Nanobody edits against a DUF433 domain-containing protein

The target was a DUF433 domain-containing protein, or possibly one domain of it. Its site combined a largely nonpolar helical patch with a run of glutamates leading into a loop.

Target sequence: MARRSCYAEAVEETMTDQSLLERITAQAEIMDGKPVVRGTRLTVPFLLGLLAHGATVDEILEEYEGLTREDIQACLLFASRSLEQTSFLPSVREAI

Starting nanobody: QVQLVESGGGLVQVGGSLRLSCVVSGSRFSLLIVGWYRQAPGKRREMVADIDPFGNTDYAGSVKGRFTISRDNAKKTSYLQMNNVKPEDTGVYYCRLESSNDYWGQGTQVTVSS

Here is the predicted structure of the unmutated complex.
Amino acid sequence: MARRSCYAEAVEETMTDQSLLERITAQAEIMDGKPVVRGTRLTVPFLLGLLAHGATVDEILEEYEGLTREDIQACLLFASRSLEQTSFLPSVREAI
Amino acid sequence: QVQLVESGGGLVQVGGSLRLSCVVSGSRFSLLIVGWYRQAPGKRREMVADIDPFGNTDYAGSVKGRFTISRDNAKKTSYLQMNNVKPEDTGVYYCRLESSNDYWGQGTQVTVSS
């Protein structure tokens, strides 16, 4: 569905998505260029890993002051967009 | 409030073994990276090992293969198993809990005697 880029809906979603994706940055001097939440050293894989292991968003925000719900949403969107741009077989190394 | 209490330090002979423990209270331990650091007299505190919520570990080169970090989330405890200790392992060992704020324990002394 998203790969085919629905017309008007994709435009609206893209503008909202652009606002969220701006919360994620990758700079070589920060965590070896891994995608992080802007202004932090918290990587997208780390935060998504917490969710995957059963942490709630509220629990994460409680322990990591300065993060917002939108930052977590940005991590999810970033991962979704990254997966749309790749073909892959399920990774056996995905588990921690 | 967050508290970290190290234990298990003491005198150990070169080539011997010692197990350090760090009990954490006042936090969601399972969401945080826990680490062990050490400081010899007159030197800066240095990282020894850490372990993230997913079980991934990292070690200083000087202890790799000899020390093992682990965690028990149910007991909110991290362990540092020190095997084949050397004189340069002497120092005060500190537990660290990494979140938006760094939390440190009081330290436990390890002394390696020849």
């Amino acid at each position: 569905m998203a790969r085919r880029s629905c017309y008007a809906e994709a435009v609206e979603e893209t503008m909202t998505d652009q606002s969220l994706l701006e919360r994620i940055t990758a700079q070589a001097e920060i965590m070896d260029g891994k995608p992080v939440v802007r202004g932090t050293r918290l990587t997208v894989p780390f935060l998504l890993g917490l969710l995957a292991h059963g942490a709630t968003v509220d629990e994460i925000l409680e322990e990591y002051e300065g993060l917002t719900r939108e930052d977590i949403q940005a991590c999810l969107l970033f991962a979704s967009r990254s997966l749309e741009q790749t073909s892959f077989l399920p990774s056996v190394r995905e588990a921690i | 409030q967050v508290q970290l209490v190290e234990s298990g330090g003491g005198l150990v002979q070169v080539g011997g073994s010692l197990r350090l423990s760090c009990v954490v209270s006042g936090s969601r331990f399972s969401l945080l990276i826990v680490g062990w650091y050490r400081q010899a007299p007159g030197k800066r505190r240095e990282m020894v090992a850490d372990i993230d919520p997913f079980g991934n570990t990292d070690y200083a080169g000087s202890v790799k293969g000899r020390f093992t970090i682990s965690r028990d989330n149910a007991k909110k405890t991290s362990y540092l198993q020190m095997n084949n200790v050397k004189p340069e392992d002497t120092g005060v060992y500190y537990c660290r809990l990494e979140s938006s704020n760094d939390y440190w324990g009081q330290g436990t002394q390890v002394t390696v005697s020849s």

All structures and binding effects here were predicted by computation, not measured in a laboratory. Numbering runs sequentially along each chain, without an antibody scheme.

At the start, the binder's CDR2 covered the target's F46, G49, L50 and H53, while CDR1 and CDR3 lay along the target's stretch from E59 to E65. Each step edited the baseline, meaning the best design so far.

Step 1. We begin with F54S/S99N. In the binder's CDR2, F54 had rested on target F46, G49, L50 and H53; in CDR3, S99 had grazed target E63 and Y64. The pair was likely a setback. No reliable pose emerged, but a small, polar serine would plausibly leave the nonpolar patch uncovered.

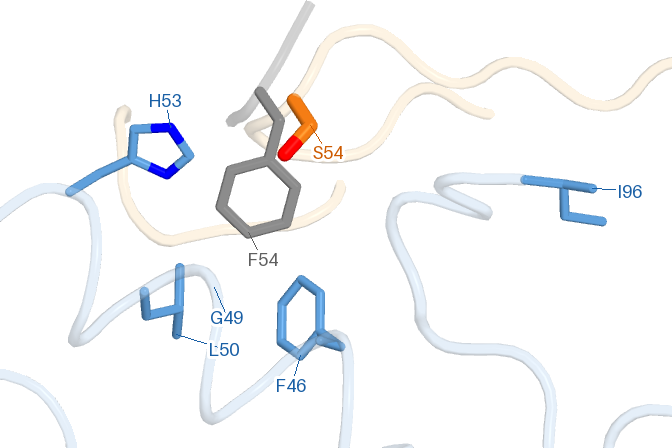
F54S beside target F46, G49, L50 and H53, with the old side chain gray, the new one orange and target residues blue. Throughout, dashed lines are the polar contacts of just the one model drawn; the text follows the consensus of the predictions, so the two can differ.

Step 2. Next came L32I/F54T. The binder's L32, in CDR1, had leaned on target E63 and Y64, and F54 on the helical patch. With these edits in, predicted affinity fell sharply. The complex could not be placed with confidence. Threonine lacks phenylalanine's broad face, though the branching of isoleucine may also have mattered.

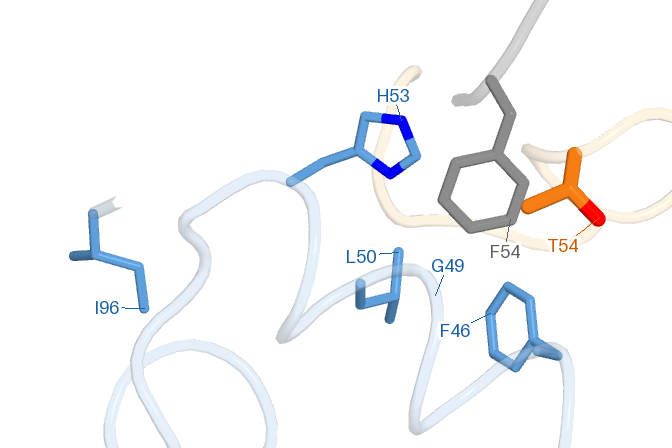
F54T beside target F46, G49, L50 and H53.

Step 3. R28P/N56I changed the binder's R28, which had formed salt bridges with target E59 and E62 and a backbone hydrogen bond to E63, and N56, which had no lasting contact. The design was predicted to underperform the baseline badly. Its pose was uncertain. Proline has neither a charge nor a backbone NH, so it probably suited the glutamates poorly.

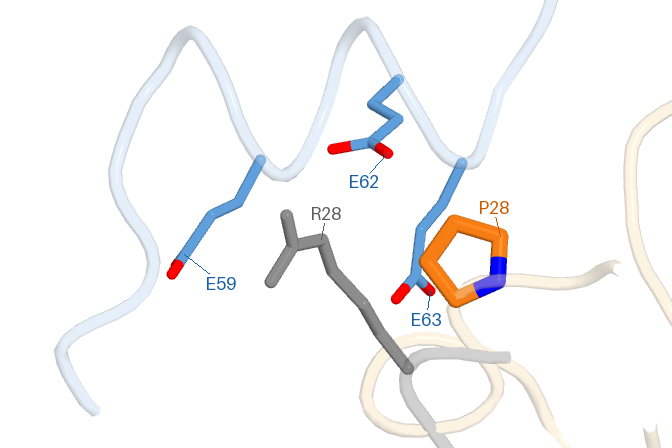
R28P beside target E59, E62 and E63.

Step 4. S27G/I33F stayed within CDR1, where the binder's S27 had brushed target E63 and I33 had sat against target F46. This was likely a loss. Without a dependable pose, we can only suggest that the ring crowded the interface or that glycine loosened the loop.

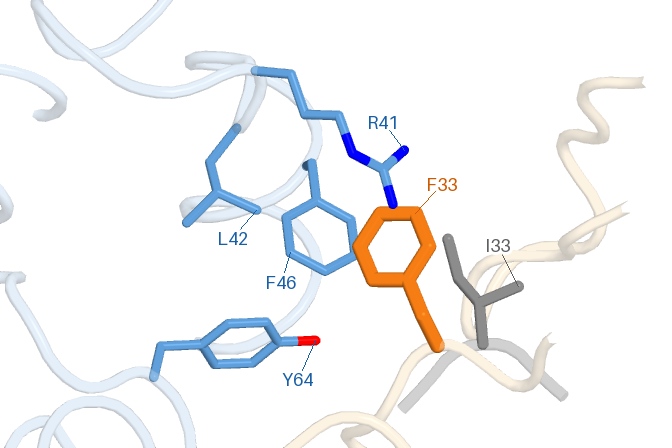
I33F near target R41, L42, F46 and Y64.

Step 5. L31V/F54I altered the binder's L31, which had touched target E59 and made a backbone hydrogen bond to Y64, along with F54 on the helical patch. Modelled affinity dropped steeply. No trustworthy pose resulted. Both replacements were nonpolar but shorter, which suggested that reach and shape mattered too.

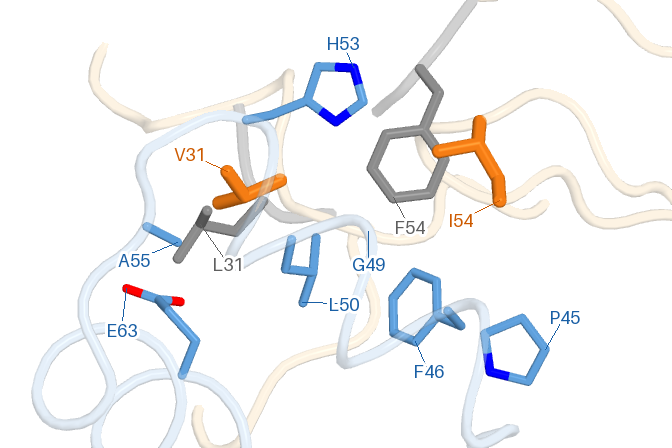
L31V and F54I near target F46, L50, H53, A55 and E63.

Step 6. L97K/S100M moved to CDR3. The binder's L97 had no steady partner, while S100 had touched target Y64 and E65, hydrogen-bonding to the backbone of E65. The design was predicted to outperform the baseline and replaced it. K97 formed a salt bridge with target E63, and M100 spread across target T40, E65, G66 and L67. Either the charge pairing or the wider packing could have outweighed the lost hydrogen bond.

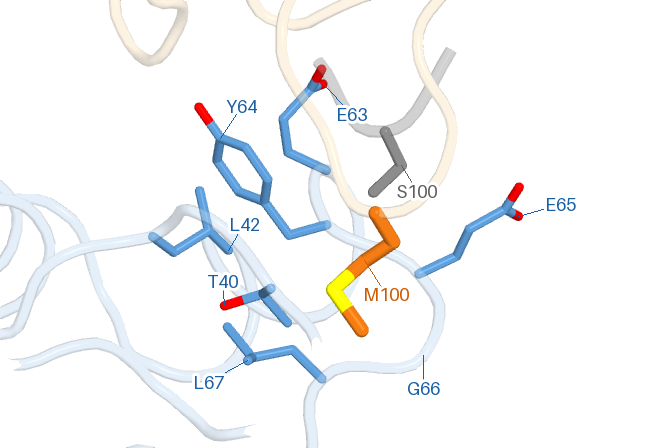
S100M beside target T40, E65, G66 and L67.

Step 7. R28H/L32A returned to CDR1, where the binder's R28 now held a salt bridge to target E62 and L32 lay against target E63. The pair was likely an improvement and was carried forward. H28 nestled against target E59, E62 and E63, hydrogen-bonding to E62 and keeping the backbone bond to E63. A32 made only faint contact, but neighbouring L31 gained target A55 and I60. The smaller side chains may have let the loop settle closer.

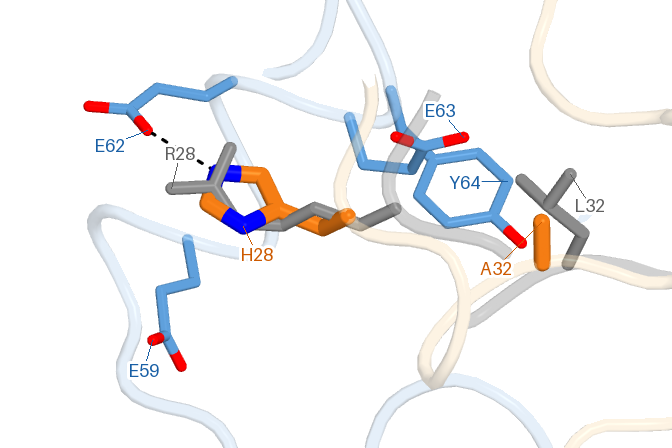
R28H and L32A beside target E59, E62, E63 and Y64.

Step 8. K97H/M100K replaced the binder's lysine paired with target E63 and its methionine, by then on target T40, Y64 and E65. Computed affinity fell a long way. H97 hydrogen-bonded to E63 in place of the salt bridge, K100 paired with target D71, and the binder's H28 lost its glutamate packing. The new charge pair apparently could not make up for those losses.

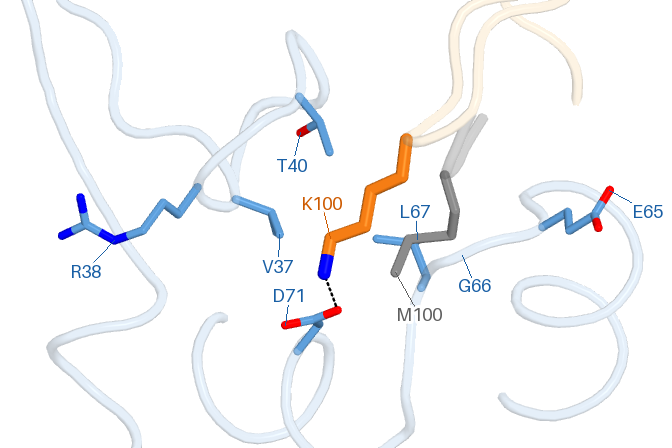
M100K near target T40, E65, G66 and D71, with the old binder laid onto the new pose.

Step 9. L31R/K97G changed the binder's L31, seated among target A55, E59, I60 and E63, and K97, the partner of E63. The design was predicted to trail the baseline by a wide margin. Its placement was unresolved. Arginine may have fitted the partly nonpolar recess poorly, and glycine could form no salt bridge.

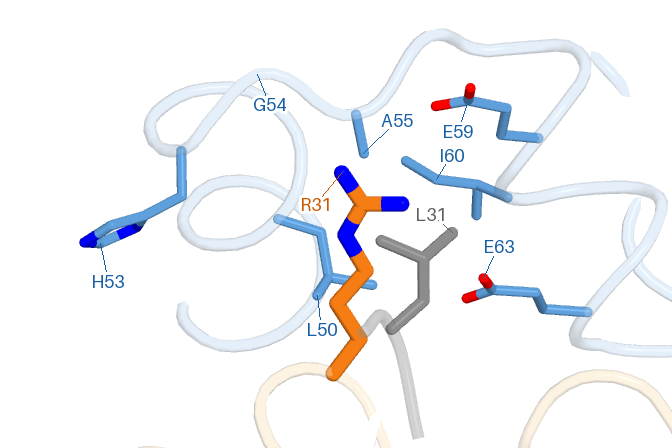
L31R near target A55, E59, I60 and E63.

Step 10. In A32M/I33V/M100R, the binder's A32 had skimmed target E63 and Y64, I33 had touched F46, and M100 had covered T40, Y64 and E65. The combination was likely a major setback. M32 and V33 kept similar contacts, while R100 traded packing for a hydrogen bond to the backbone of target G66. As with lysine, a charged tip seemed less suitable there than methionine.

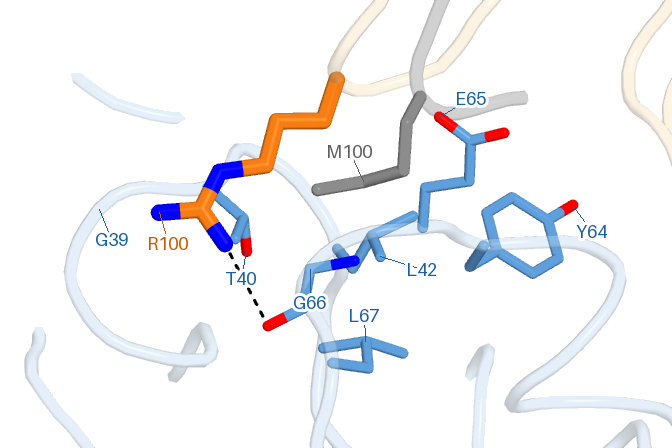
M100R near target T40, Y64, E65 and G66.

Step 11. L31V/P53A/F54M edited the binder's L31 in its recess, P53 on target F46 and L50, and F54 beside it. Expected affinity declined markedly. V31 lost target A55, E59 and I60, though it reached L50. A53 only grazed L50, and M54 no longer touched it. Thinner coverage of nonpolar surface was the probable cost.

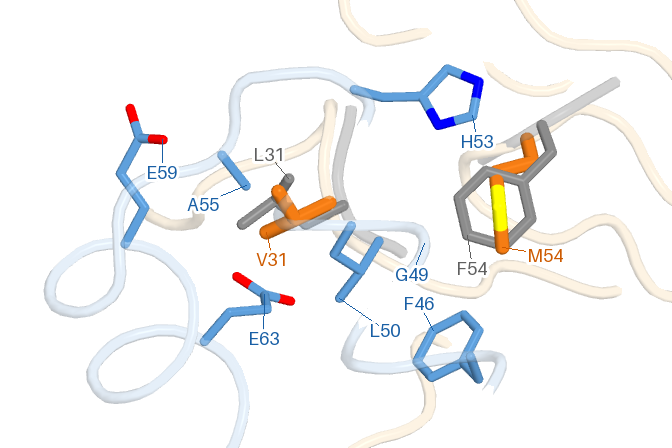
L31V and F54M near target F46, L50, H53, A55 and E63.

Step 12. S27N/F54Y changed the binder's S27, at the edge of target E63, and F54 on the helical patch. The design was predicted to fall far short of the baseline. Y54 kept its packing and added hydrogen bonds to the backbone of target F46 and L50. However, the binder's H28 lost its backbone bond to target E63, and L31 lost target I60. Accommodating the hydroxyl may have displaced CDR1, though N27 could also have done so.

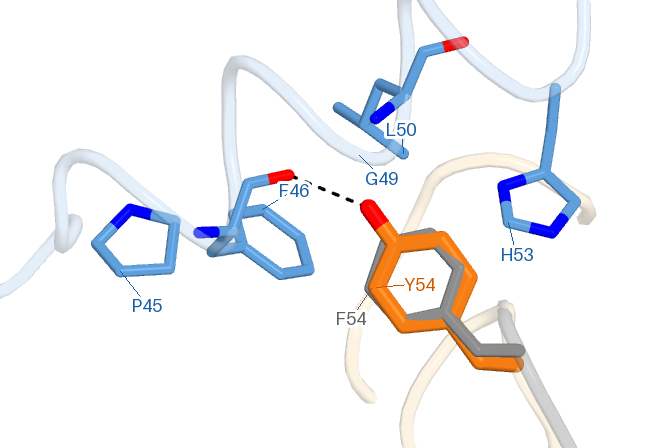
F54Y beside target F46, G49, L50 and H53.

Step 13. For P53F/K97R/E98R, the binder's P53 had rested on target F46 and L50, K97 had paired with E63, and E98 had brushed Y64. This was likely a large loss. No convincing pose was found, so the cause remained open. A bulky ring in place of compact proline was one candidate.

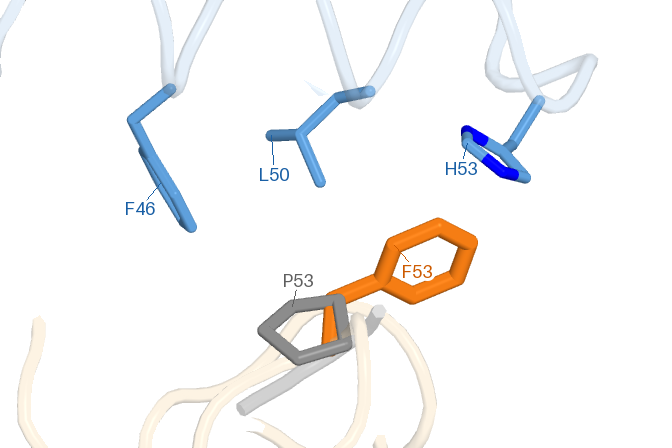
P53F beside target F46, L50 and H53.

Step 14. H28P/F54Y/S99P spanned all three binder loops: H28 on the glutamates, F54 on the helical patch and S99 against target Y64. Predicted affinity fell heavily. P28 lost the hydrogen bonds to target E62 and E63. Y54 bonded to the target backbone but left F46, while P99 added target L42. The new contacts probably did not repay the lost ones.

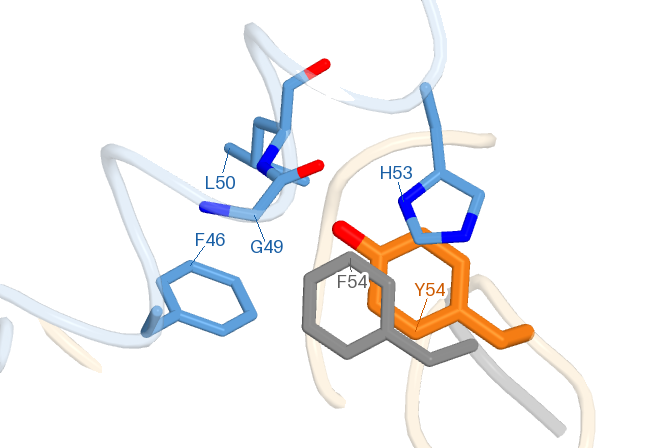
F54Y near target F46, G49, L50 and H53.

Step 15. H28N/L31S replaced the binder's histidine along target E59, E62 and E63 and its leucine reaching A55 and I60. In the prediction, the design badly underperformed the baseline. Both backbone hydrogen bonds survived, but N28 lost its other contacts and S31 lost target A55, E59 and I60. Backbone bonding alone appeared insufficient.

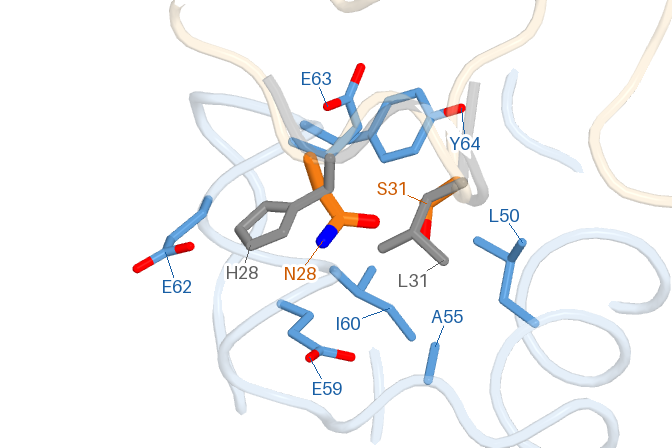
L31S and H28N near target A55, E59, I60, E62 and E63.

Step 16. L31F/S99T edited the binder's L31, among target A55, E59, I60 and E63, and S99, on target Y64. The pair was likely a setback. F31 reached target L50 but gave up I60 and E63, while T99 added packing on E63. The flat ring perhaps fitted the recess less well than leucine.

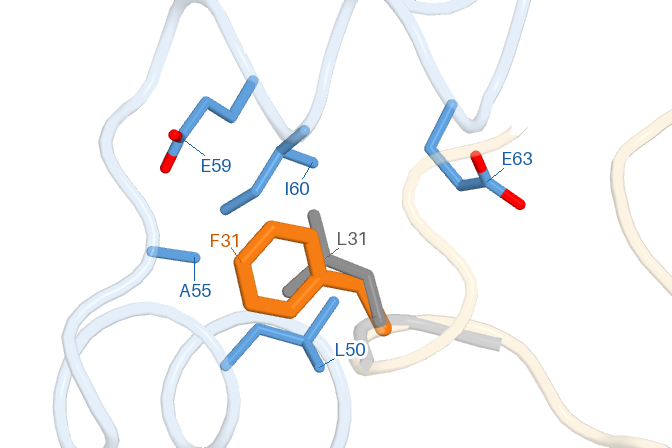
L31F near target L50, A55, E59, I60 and E63.

Step 17. L31Y/E98Y changed the same binder leucine and E98, which had scarcely touched target Y64. Modelled affinity went down. Y31 hydrogen-bonded to target E59 but missed I60, Y98 stayed peripheral, and the binder's H28 lost its glutamate packing. The larger ring may have pushed that part of CDR1 away.

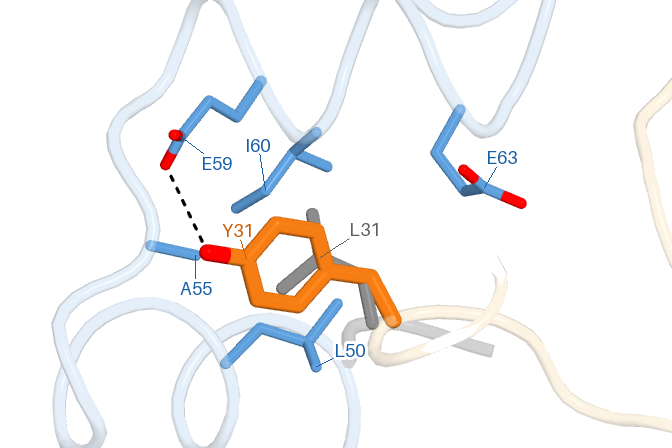
L31Y near target L50, A55, E59, I60 and E63.

Step 18. L31F/K97Q combined an edit in the binder's leucine recess contact with one at K97, which had paired with target E63. The design was predicted to perform far below the baseline, and its pose was uncertain. F31 had cost less alongside T99, hinting that losing the lysine's charge deepened the damage.

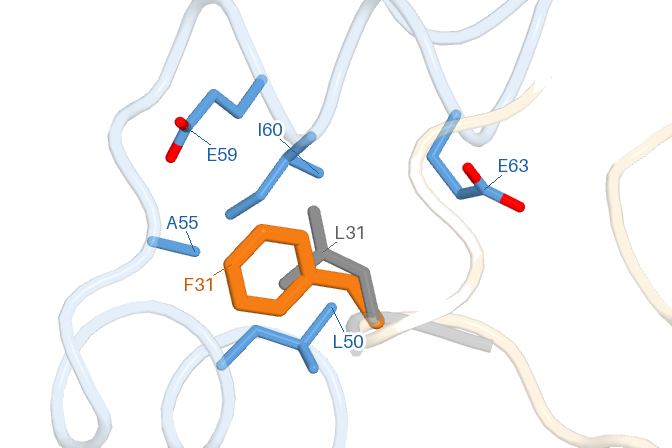
L31F beside target A55, E59, I60 and E63.

Step 19. In I33T/E98R/D102S, the binder's I33 had touched target F46, E98 had grazed Y64, and D102 had no regular contact. The combination was likely an improvement and became the baseline. T33 and S102 had no steady partners and R98 stayed peripheral, but the binder's S99 gained hydrogen bonds to the side chain and backbone of target E63. Removing two acids and adding a base may have suited this acidic site, although no edit was isolated.

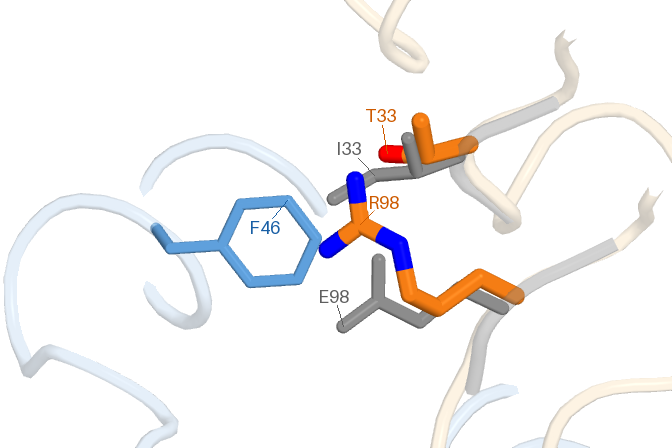
I33T and E98R, shown with target F46.

The design from step 19 was the best overall. It carried R28H/L32A/I33T/L97K/E98R/S100M/D102S, had a confidently modelled interface, and was predicted to bind far better than the start.

Final nanobody: QVQLVESGGGLVQVGGSLRLSCVVSGSHFSLATVGWYRQAPGKRREMVADIDPFGNTDYAGSVKGRFTISRDNAKKTSYLQMNNVKPEDTGVYYCRKRSMNSYWGQGTQVTVSS

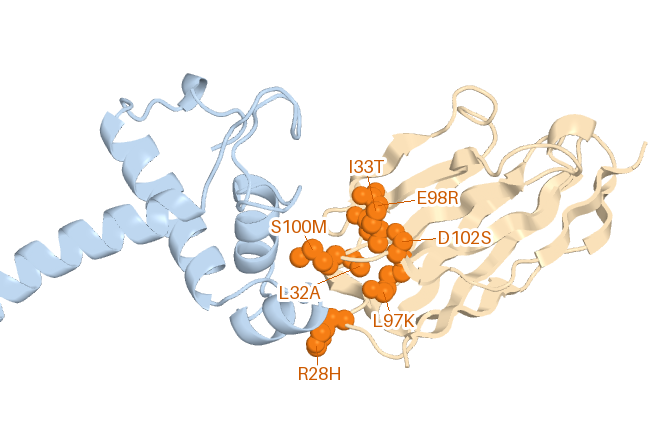
The final complex, with the target pale blue, the binder pale orange and side chains that differ from the start as orange spheres.

So what did this target want? Edits always came in groups, so single preferences remained inferences. The predictions favored the binder's compact P53 and aromatic F54 over the target's F46 and L50. They favored leucine at binder position 31, reaching target A55 and I60 while its backbone bonded to Y64, with a small alanine next door. Along the glutamates, they favored H28 bonding to target E62, and K97 and S99 engaging target E63, within a less acidic CDR3. At binder position 100, they favored a flexible, uncharged methionine, finally lying on target L42, Y64, E65 and L67.

The predictions argued against proline at binder position 28, resizing L31, replacing F54 or K97, and putting a charge at 100. Extra hydrogen bonds were generally not favored when existing packing was lost with them, with the move to M100 showing the opposite trade.